Q: What stands out at this site on the DUF3263 domain-containing protein from Mycolicibacterium?

A: A methionine, offering a greasy surface among many positively charged arginines. The structures and binding outcomes discussed here are all computed, and none comes from an assay.

Q: The target sequence is: MATLNDLEQRMLDLEREDWSTSPGGKELAIRERLGLRVMRYYQLLNRLITTEAALAYDPITVNRLLRIRDRRHEAREKARA

The starting antibody Fv is: VH: EVKLHQSGAELVNPGASVKISCKAPGYSITKFEVEWVKQRPGHGLEWIGEIDPYLGKTNYNEKFKDKATFTADTSSNTAYMQLSSLTSDDSAVYYCAKDDVVYWGQGTTVTVSS VL: DIELTQSPSSMYASLGERVTITCKASQDIDEFLNWFQQKPGKSPKTLIYHADELQDGVPSRFSGSGSGQDYSLIISSLEFEDMGIYYCLQTFDDTFTFGGGTKLELK

The two are predicted to dock like this:
């Protein structure tokens, strides 16, 4: 059974936290806690949420992130009309 | 829309130093890394390095390690790059940038004269 | 340092033509590649980040593709305002590096 490495788990655990009252706080946490560049984090996260291992680890967070990504893609396509 | 604002053009003597500023109005400088880029005709574009103003961490391209110094002042919400011991090779347009060089400042022209 | 080789170094193209510019990296850069455009006397403007993500405000005629070492910027139908110099940038390594540029001129 494929499982997430430590970094992948910590990325999803960070996404599970509530950042709605801390604008920019997630990006600081990415750099401070994970030691990742923010742009690298989001590219890795976008790949991670499409894996079966990520879905198995935290299905609620992964499904939420997939819905957000799909809504963003749809909105950008409409804006480019 | 993200806009990065840099200080104005500089005309300086060889051997002197210059300090270029970079601001992002509406954004705290502590919430992103600030990148620095050099552009000269015939030498293309070169990444100088970056500073994380919150963590205080710097990463310099080895080529510029003895030339450039990055600082940030959170009280004025401003990032700086200082270039030292200026020579004619330092005459260039210098940019600050954000988000792995996705957003660019307007550029600061530095001209090193005799 | 990772070397980026752009092809062609310059080209002429007609309005409405499909234009393809390539960027080859000296090693696998895992899609950590940006494309930007620079017009004379202006600061650079990012078109594409992460190989294929179109930056907000960039016309949909621009697209990016590629993986591993081989990347492309595509303009589906060239417009007059697309003249300028195009650069790729890798952000995979601790030291970022740029391609040498591709000058695009109207025929």
């Amino acid at each position: 059974m494929a499982t997430l490495n430590d970094l992948e788990q910590r990325m999803l655990d960070l996404e599970r936290e509530d950042w709605s009252t801390s604008p920019g706080g997630k990006e600081l946490a990415i750099r401070e806690r994970l030691g990742l560049r923010v742009m690298r984090y989001y590219q890795l996260l976008n790949r991670l949420i499409t894996t079966e291992a990520a879905l198995a680890y935290d299905p609620i967070t992964v499904n939420r992130l997939l819905r957000i990504r799909d809504r963003r893609h749809e909105a950008r396509e409409k804006a480019r009309a | 829309e993200v806009k990065l604002h840099q200080s104005g053009a500089e005309l300086v003597n060889p051997g002197a130093s210059v300090k270029i500023s970079c601001k992002a109005p509406g954004y705290s400088i502590t919430k992103f890394e600030v990148e620095w880029v050099k552009q000269r005709p015939g030498h293309g574009l070169e990444w100088i390095g970056e500073i994380d103003p919150y963590l205080g961490k710097t990463n310099y391209n080895e080529k510029f390690k003895d030339k450039a110094t990055f600082t940030a002042d959170t009280s004025s919400n401003t990032a700086y790059m200082q270039l030292s011991s200026l020579t004619s090779d330092d005459s260039a347009v210098y940019y600050c940038a954000k988000d792995d060089v996705v957003y660019w400042g307007q550029g600061t022209t530095v001209t090193v004269s005799s | 340092d990772i070397e980026l080789t752009q092809s062609p170094s310059s080209m002429y193209a007609s309005l409405g033509e499909r234009v393809t510019i390539t960027c080859k990296a000296s090693q696998d850069i895992d899609e950590f590649l940006n494309w930007f455009q620079q017009k004379p006397g202006k600061s650079p403007k990012t078109l594409i980040y992460h190989a294929d993500e179109l930056q907000d405000g960039v016309p949909s005629r621009f697209s990016g593709s590629g993986s591993g070492q081989d990347y492309s910027l595509i303009i589906s139908s060239l417009e007059f305002e697309d003249m300028g110099i195009y650069y790729c940038l890798q952000t995979f390594d601790d030291t970022f590096t740029f391609g040498g540029g591709t000058k695009l001129e109207l025929k």

How are residues labelled?

A: H: and L: mark the antibody's heavy and light chains, each numbered sequentially. Target residues have no prefix.

Q: The first round makes L:D30E and L:L54Q. L:Asp30 forms a salt bridge with Arg47, and L:Leu54 rests against Arg80. What's the predicted verdict?

A: Unfavorable: weaker binding. Glutamate keeps the bridge and glutamine adds a hydrogen bond to Arg80, so the contacts don't explain the loss.

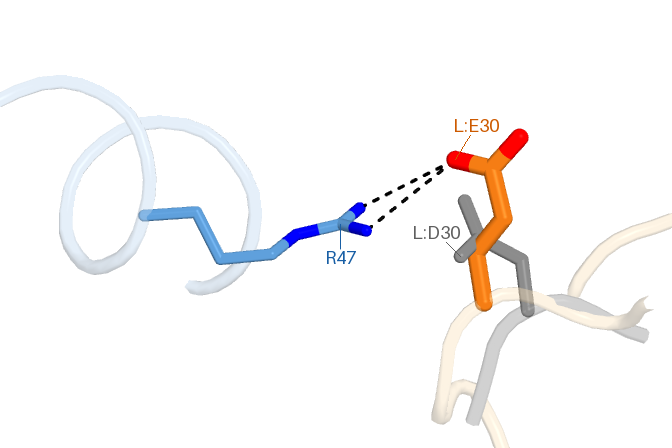
L:D30E beside Arg47, with the old side chain gray, the new one orange and the target blue. Dashes in these pictures mark polar contacts in a single prediction; the text goes by what most predictions agree on, which may be fewer bonds.

Q: Next come L:F92G and L:F96L. The backbone of L:Phe92 hydrogen-bonds to Arg40, and L:Phe96 lies against Arg37. How does predicted affinity respond?

A: It falls sharply, and the complex cannot be placed reliably. Removing both rings may leave this loop poorly supported.

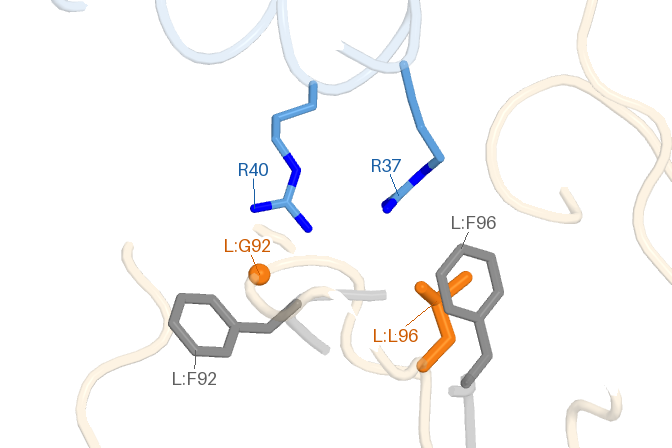
L:F92G and L:F96L with Arg37 and Arg40.

Q: H:Lys31 touches Gly24 and hydrogen-bonds to Pro23 and Arg31, while H:Thr58 has no lasting contact. Do H:K31W and H:T58I compromise recognition?

A: No, predicted recognition improves, and both are carried forward. Tryptophan covers Pro23 and Gly24 and keeps the backbone bond to Arg31; isoleucine stays off the target. A broad ring plausibly suits this loop, though the changes aren't separated.

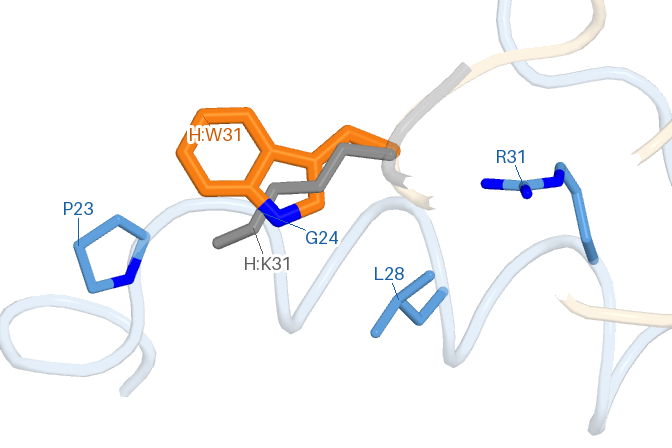
H:K31W with Pro23, Gly24, Leu28 and Arg31.

Q: H:Asp52 pairs with Arg31, and H:Leu55 touches Arg31 and Glu32. True or false: H:D52S with H:L55I costs binding.

A: True, the prediction is weaker. Serine gives up the salt bridge and isoleucine reaches only Arg31. H:Glu33 picks up that arginine, apparently without compensating.

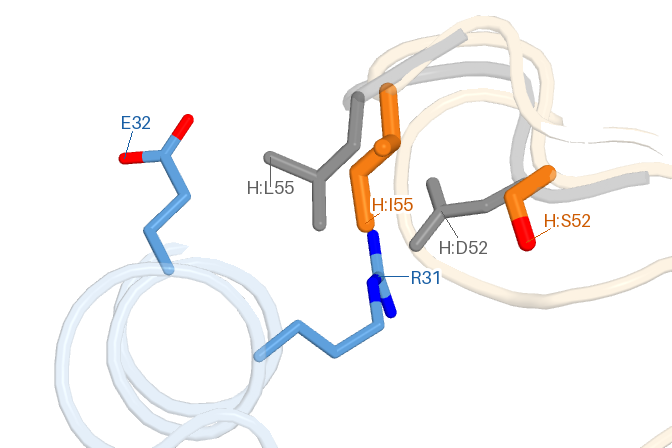
H:L55I and H:D52S with Arg31 and Glu32.

Q: H:Glu35 bridges to Arg37, which L:Phe96 also touches. True or false: H:E35D with L:F96W strengthens binding.

A: False; modelled binding gets much weaker. Tryptophan still meets Arg37, but aspartate hardly reaches it. The acid's length probably matters, although the bigger ring could contribute.

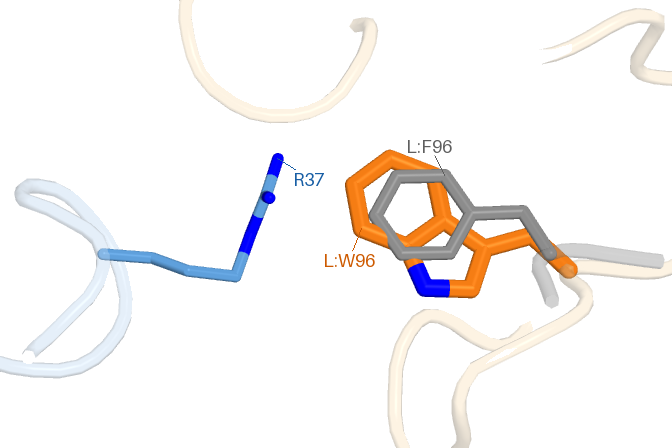
L:F96W beside Arg37.

Q: H:Val102 only grazes Met39, and L:Phe32 lies against Arg40 and Gln43. Can H:V102L with L:F32Q out-bind the best design so far?

A: Yes, it is predicted to, and both stay. The longer leucine settles against Met39, a natural hydrophobic match. Glutamine keeps contact with Arg40, which gains a bridge from L:Asp30. Either change could outweigh the hydrogen bonds lost nearby.

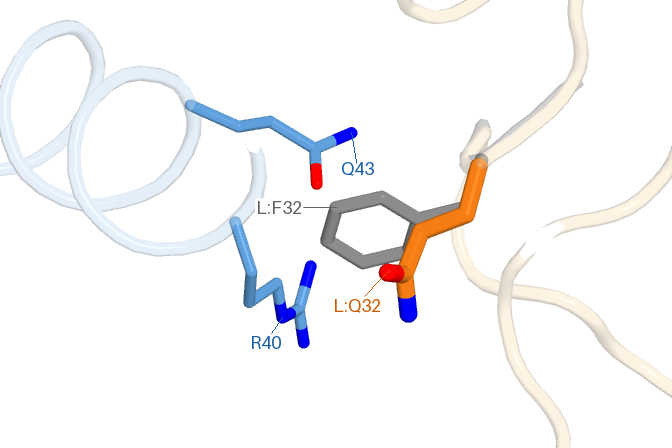
L:F32Q with Arg40 and Gln43.

Q: H:Tyr54 touches Leu28 and hydrogen-bonds to Glu32; H:Gly56 has no steady partner. What's the verdict on H:Y54K with H:G56R?

A: Favorable: stronger predicted binding, so both join the best design so far. Lysine touches only Leu28, and arginine finds no lasting contact. Added positive charge might complement Glu32 from a distance, but direct contacts don't explain the gain.

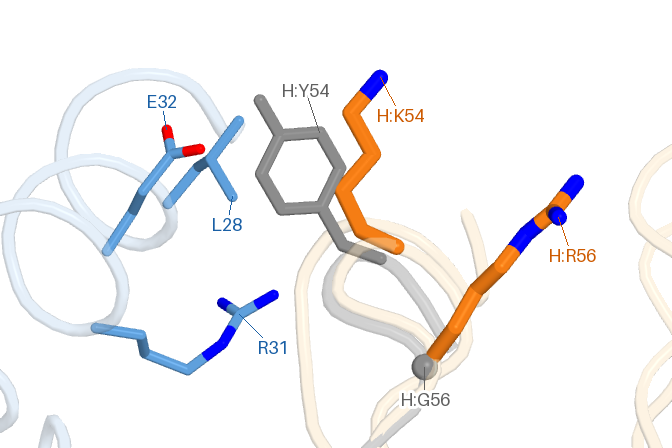
H:Y54K and H:G56R with Leu28, Arg31 and Glu32.

Q: H:Leu55 now spans Leu28, Arg31 and Glu32, and L:Phe96 still meets Arg37. What do H:L55R and L:F96L do to predicted affinity?

A: It holds about steady, so neither is kept. Arginine's long stem retains Leu28 and Arg31, perhaps offsetting its like charge near the latter. Leucine only skims Arg37, and backbone bonds to Arg31 disappear at surprisingly little cost.

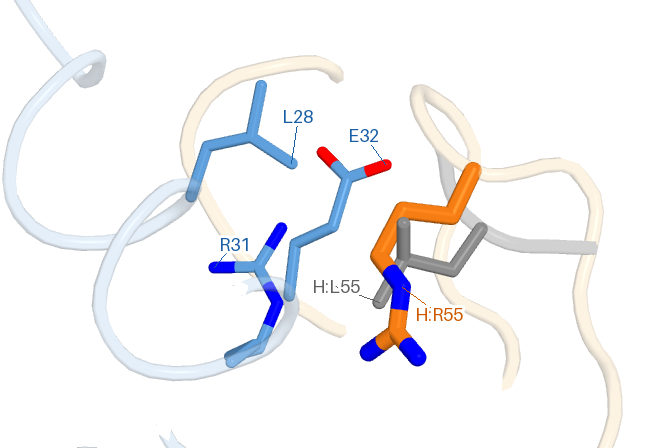
H:L55R with Leu28, Arg31 and Glu32.

Q: L:Asp30 bridges Arg40 and Arg47, and L:Leu54 contacts Arg80 through side chain and backbone. Do L:D30E and L:L54A compromise recognition?

A: No, predicted recognition is essentially unaffected, and neither is adopted. Glutamate keeps Arg40 but leaves Arg47. Alanine's backbone bonds to Arg76 while L:Ser60 takes up Arg80, suggesting this edge can rearrange.

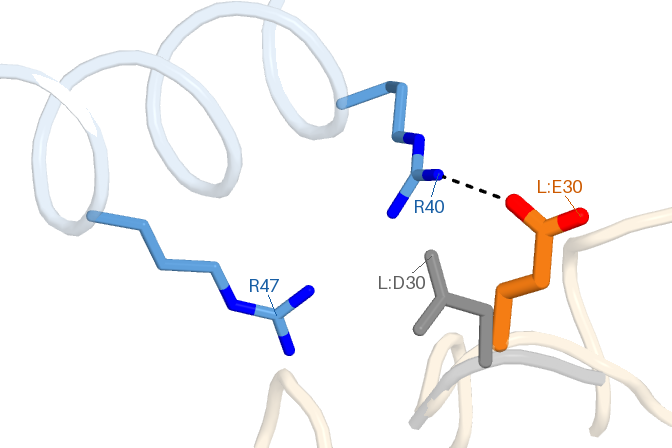
L:D30E with Arg40 and Arg47.

Q: L:Gln32 touches Arg40. L:His50 lies against Met39 and Gln43 and hydrogen-bonds to the methionine's backbone. True or false: L:Q32L with L:H50K costs binding.

A: True, a large loss is predicted. Leucine touches Arg40 and Gln43, but lysine keeps only its contact with Met39, without the hydrogen bond, and H:Asp99 leaves Met39. A flexible cation probably replaces the compact ring poorly here.

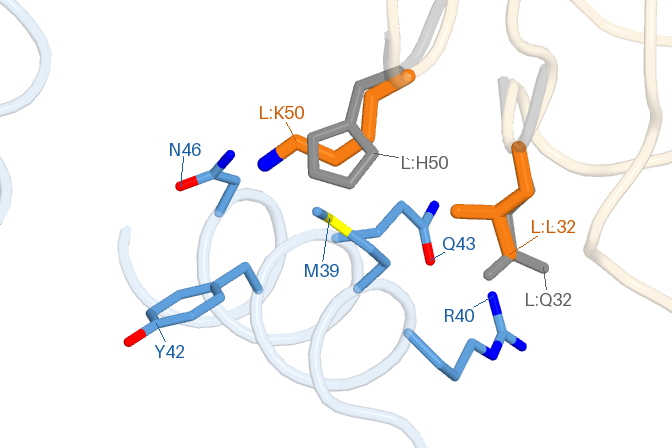
L:H50K and L:Q32L with Met39, Arg40, Tyr42, Gln43 and Asn46, the old binder overlaid on the new pose.

Q: L:Gln32 sits at Arg40 and L:Leu54 at Arg80. True or false: L:Q32Y with L:L54E strengthens binding.

A: False; computed binding is far weaker. Tyrosine hydrogen-bonds to Arg40 and Gln43, and glutamate bridges to Arg80. However, L:Glu31 loses its bridge to Arg47 and L:Asp56 its bridge to Arg76, so the new contacts may displace more useful ones.

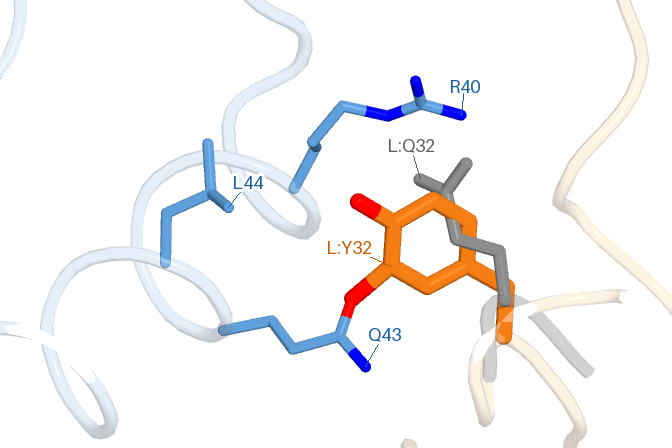
L:Q32Y with Arg40, Gln43 and Leu44.

Q: H:Trp31 covers Pro23 and Gly24, while H:Asp100 bridges Arg37 and touches Met39. Can H:W31N with H:D100E beat the best design so far?

A: No, it is predicted to fall far short. Asparagine keeps only the backbone bond to Arg31. Glutamate touches Arg37 and Met39 without a salt bridge, and H:Glu35 loses its bridge too. Both the uncovered loop and the disturbed acids probably hurt.

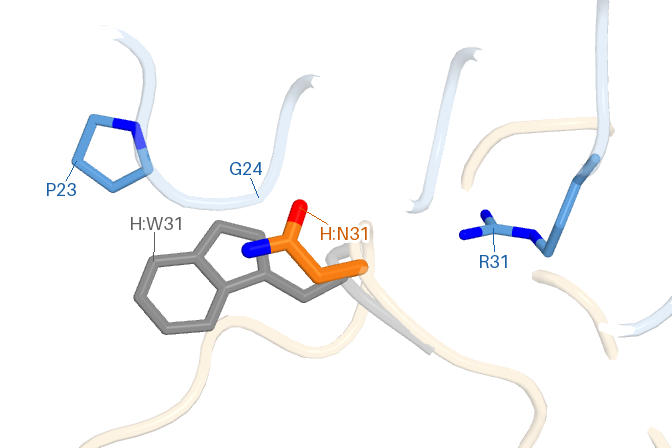
H:W31N with Pro23, Gly24 and Arg31.

Q: H:Lys54 touches Leu28, and L:Phe96 touches Arg37. What's the verdict on H:K54Y with L:F96L?

A: Unfavorable: much weaker predicted binding. Tyrosine regains Glu32, leucine scarcely meets Arg37, and H:Glu33 loses its bridge there. Since L:F96L was tolerated alongside H:L55R, losing the lysine may matter, perhaps for its charge.

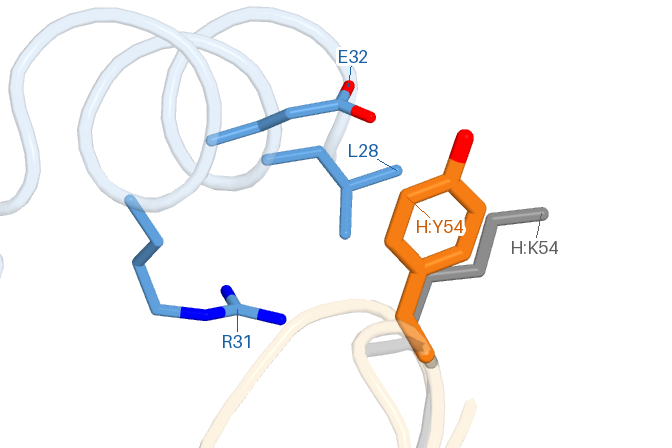
H:K54Y with Leu28, Arg31 and Glu32.

Q: H:Leu55 spans Leu28, Arg31 and Glu32; L:Glu31 bridges Arg47 and bonds to Gln43 through its backbone. How does predicted affinity respond to H:L55E with L:E31D?

A: It drops steeply. The pose shifts, and neither new residue holds a steady contact. Glutamate may be repelled by Glu32, and aspartate may be too short for Arg47.

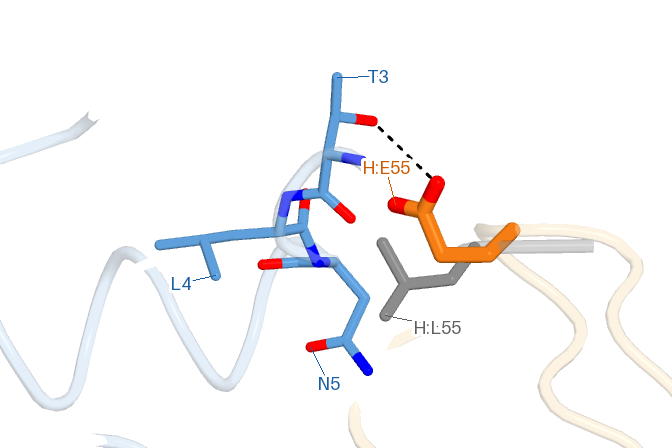
H:L55E with Thr3, Leu4 and Asn5, the old binder overlaid on the new pose.

Q: H:Asp52 pairs with Arg31, and L:Leu54 contacts Arg80. Do H:D52R and L:L54I compromise recognition?

A: Yes, severely, in the prediction. Arginine puts positive charge beside Arg31 and Arg37, likely turning attraction into repulsion. Isoleucine also leaves Arg80 and just brushes Arg76.

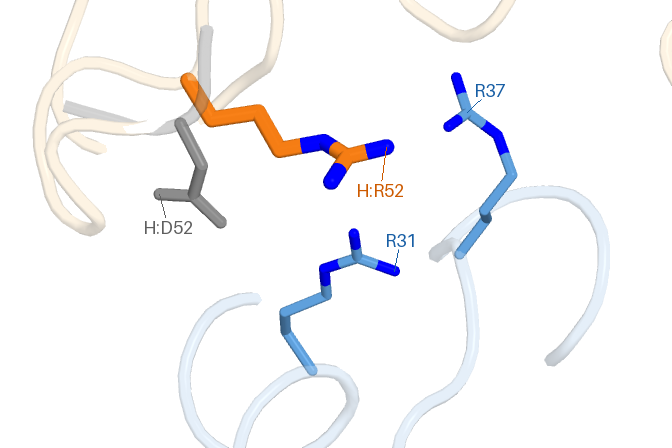
H:D52R with Arg31 and Arg37.

Q: H:Trp31 lies over Pro23 and Gly24, and L:Gln32 against Arg40. True or false: H:W31Q with L:Q32F costs binding.

A: True, modelled binding is much weaker. Glutamine abandons the loop, as asparagine did. Phenylalanine touches Arg40 and Gln43, but L:Asp30 loses its bridge to Arg40. Either reversal of an earlier change could be responsible.

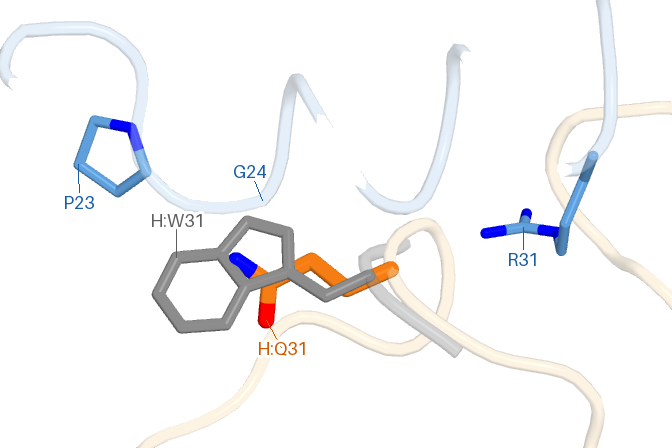
H:W31Q with Pro23, Gly24 and Arg31.

Q: Again L:Gln32 starts at Arg40 and L:Leu54 at Arg80. True or false: L:Q32L with L:L54Y strengthens binding.

A: False; predicted binding is essentially unchanged, and neither is retained. Leucine adds Gln43, while tyrosine rests on Arg80 and bonds to Arg76 through its backbone. This tolerance of L:Q32L points toward L:H50K as the problem in their earlier pairing.

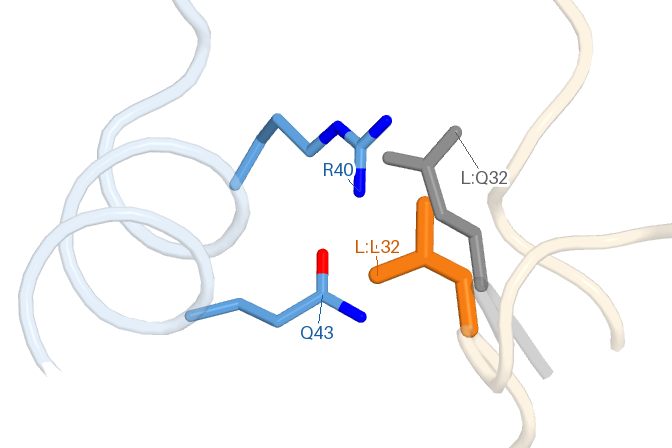
L:Q32L with Arg40 and Gln43.

Q: L:Glu31 engages Gln43 and Arg47, and L:Tyr49 lies against Met39. Can L:E31P with L:Y49F out-bind the best design so far?

A: No, it falls short in the prediction. Phenylalanine keeps Met39 and proline keeps the backbone bond to Gln43. The bridge to Arg47 vanishes, along with L:Asp30's backbone bond there, which is the likelier cause.

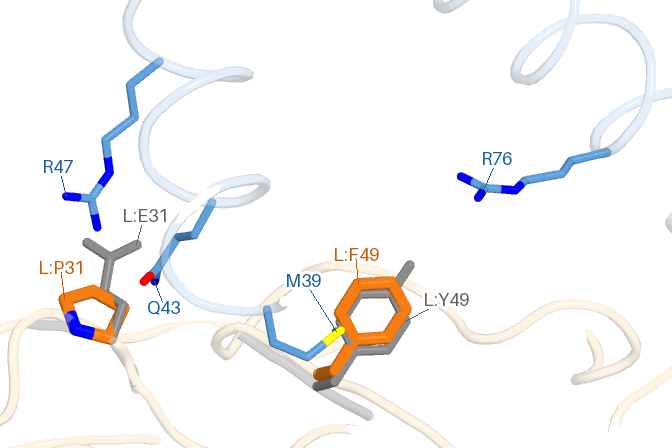
L:E31P and L:Y49F with Met39, Gln43, Arg47 and Arg76.

Q: Which design is best overall?

A: The one carrying H:K31W, H:Y54K, H:G56R, H:T58I, H:V102L and L:F32Q. It is predicted to bind far better than the start, with a confidently modelled interface.

Its sequence is: VH: EVKLHQSGAELVNPGASVKISCKAPGYSITWFEVEWVKQRPGHGLEWIGEIDPKLRKINYNEKFKDKATFTADTSSNTAYMQLSSLTSDDSAVYYCAKDDVLYWGQGTTVTVSS VL: DIELTQSPSSMYASLGERVTITCKASQDIDEQLNWFQQKPGKSPKTLIYHADELQDGVPSRFSGSGSGQDYSLIISSLEFEDMGIYYCLQTFDDTFTFGGGTKLELK

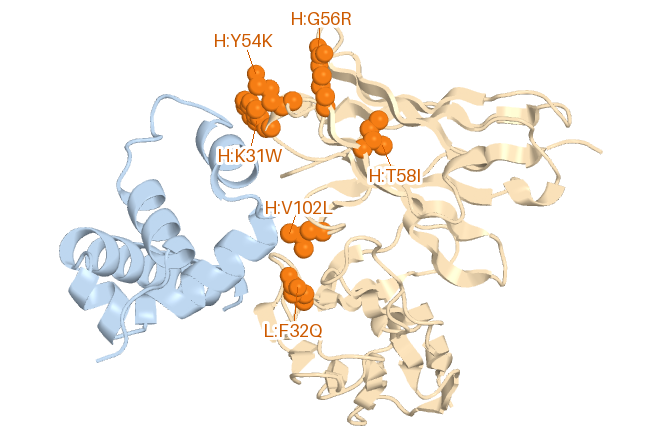
The final complex, with the target pale blue, the binder pale orange and changed side chains as orange spheres.

Q: What does this target want from a binder?

A: The predictions favor well-placed acids facing its arginines: H:Glu33, H:Glu35, H:Glu50 and H:Asp100 at Arg37, H:Asp52 at Arg31, L:Asp30 at Arg40 and Arg47, L:Glu31 at Arg47, and L:Asp56 at Arg76.

They also favor hydrophobic or ring-shaped cover: H:Trp31 over Pro23 and Gly24, H:Leu55 at Leu28, and H:Leu102, L:Tyr49 and L:His50 around Met39. The best design also has lysine at H:54 and glutamine at L:32, where leucine seems tolerated.

Because changes came in pairs, individual blame is uncertain. Still, the predictions argue against positive charge at H:52 or L:50, an acid at H:55, smaller polar residues at H:31, aromatic rings at L:32, and stripping both L:Phe92 and L:Phe96. They also caution against swapping aspartate and glutamate at H:35, H:100 or L:31, where reach appears to matter along with charge.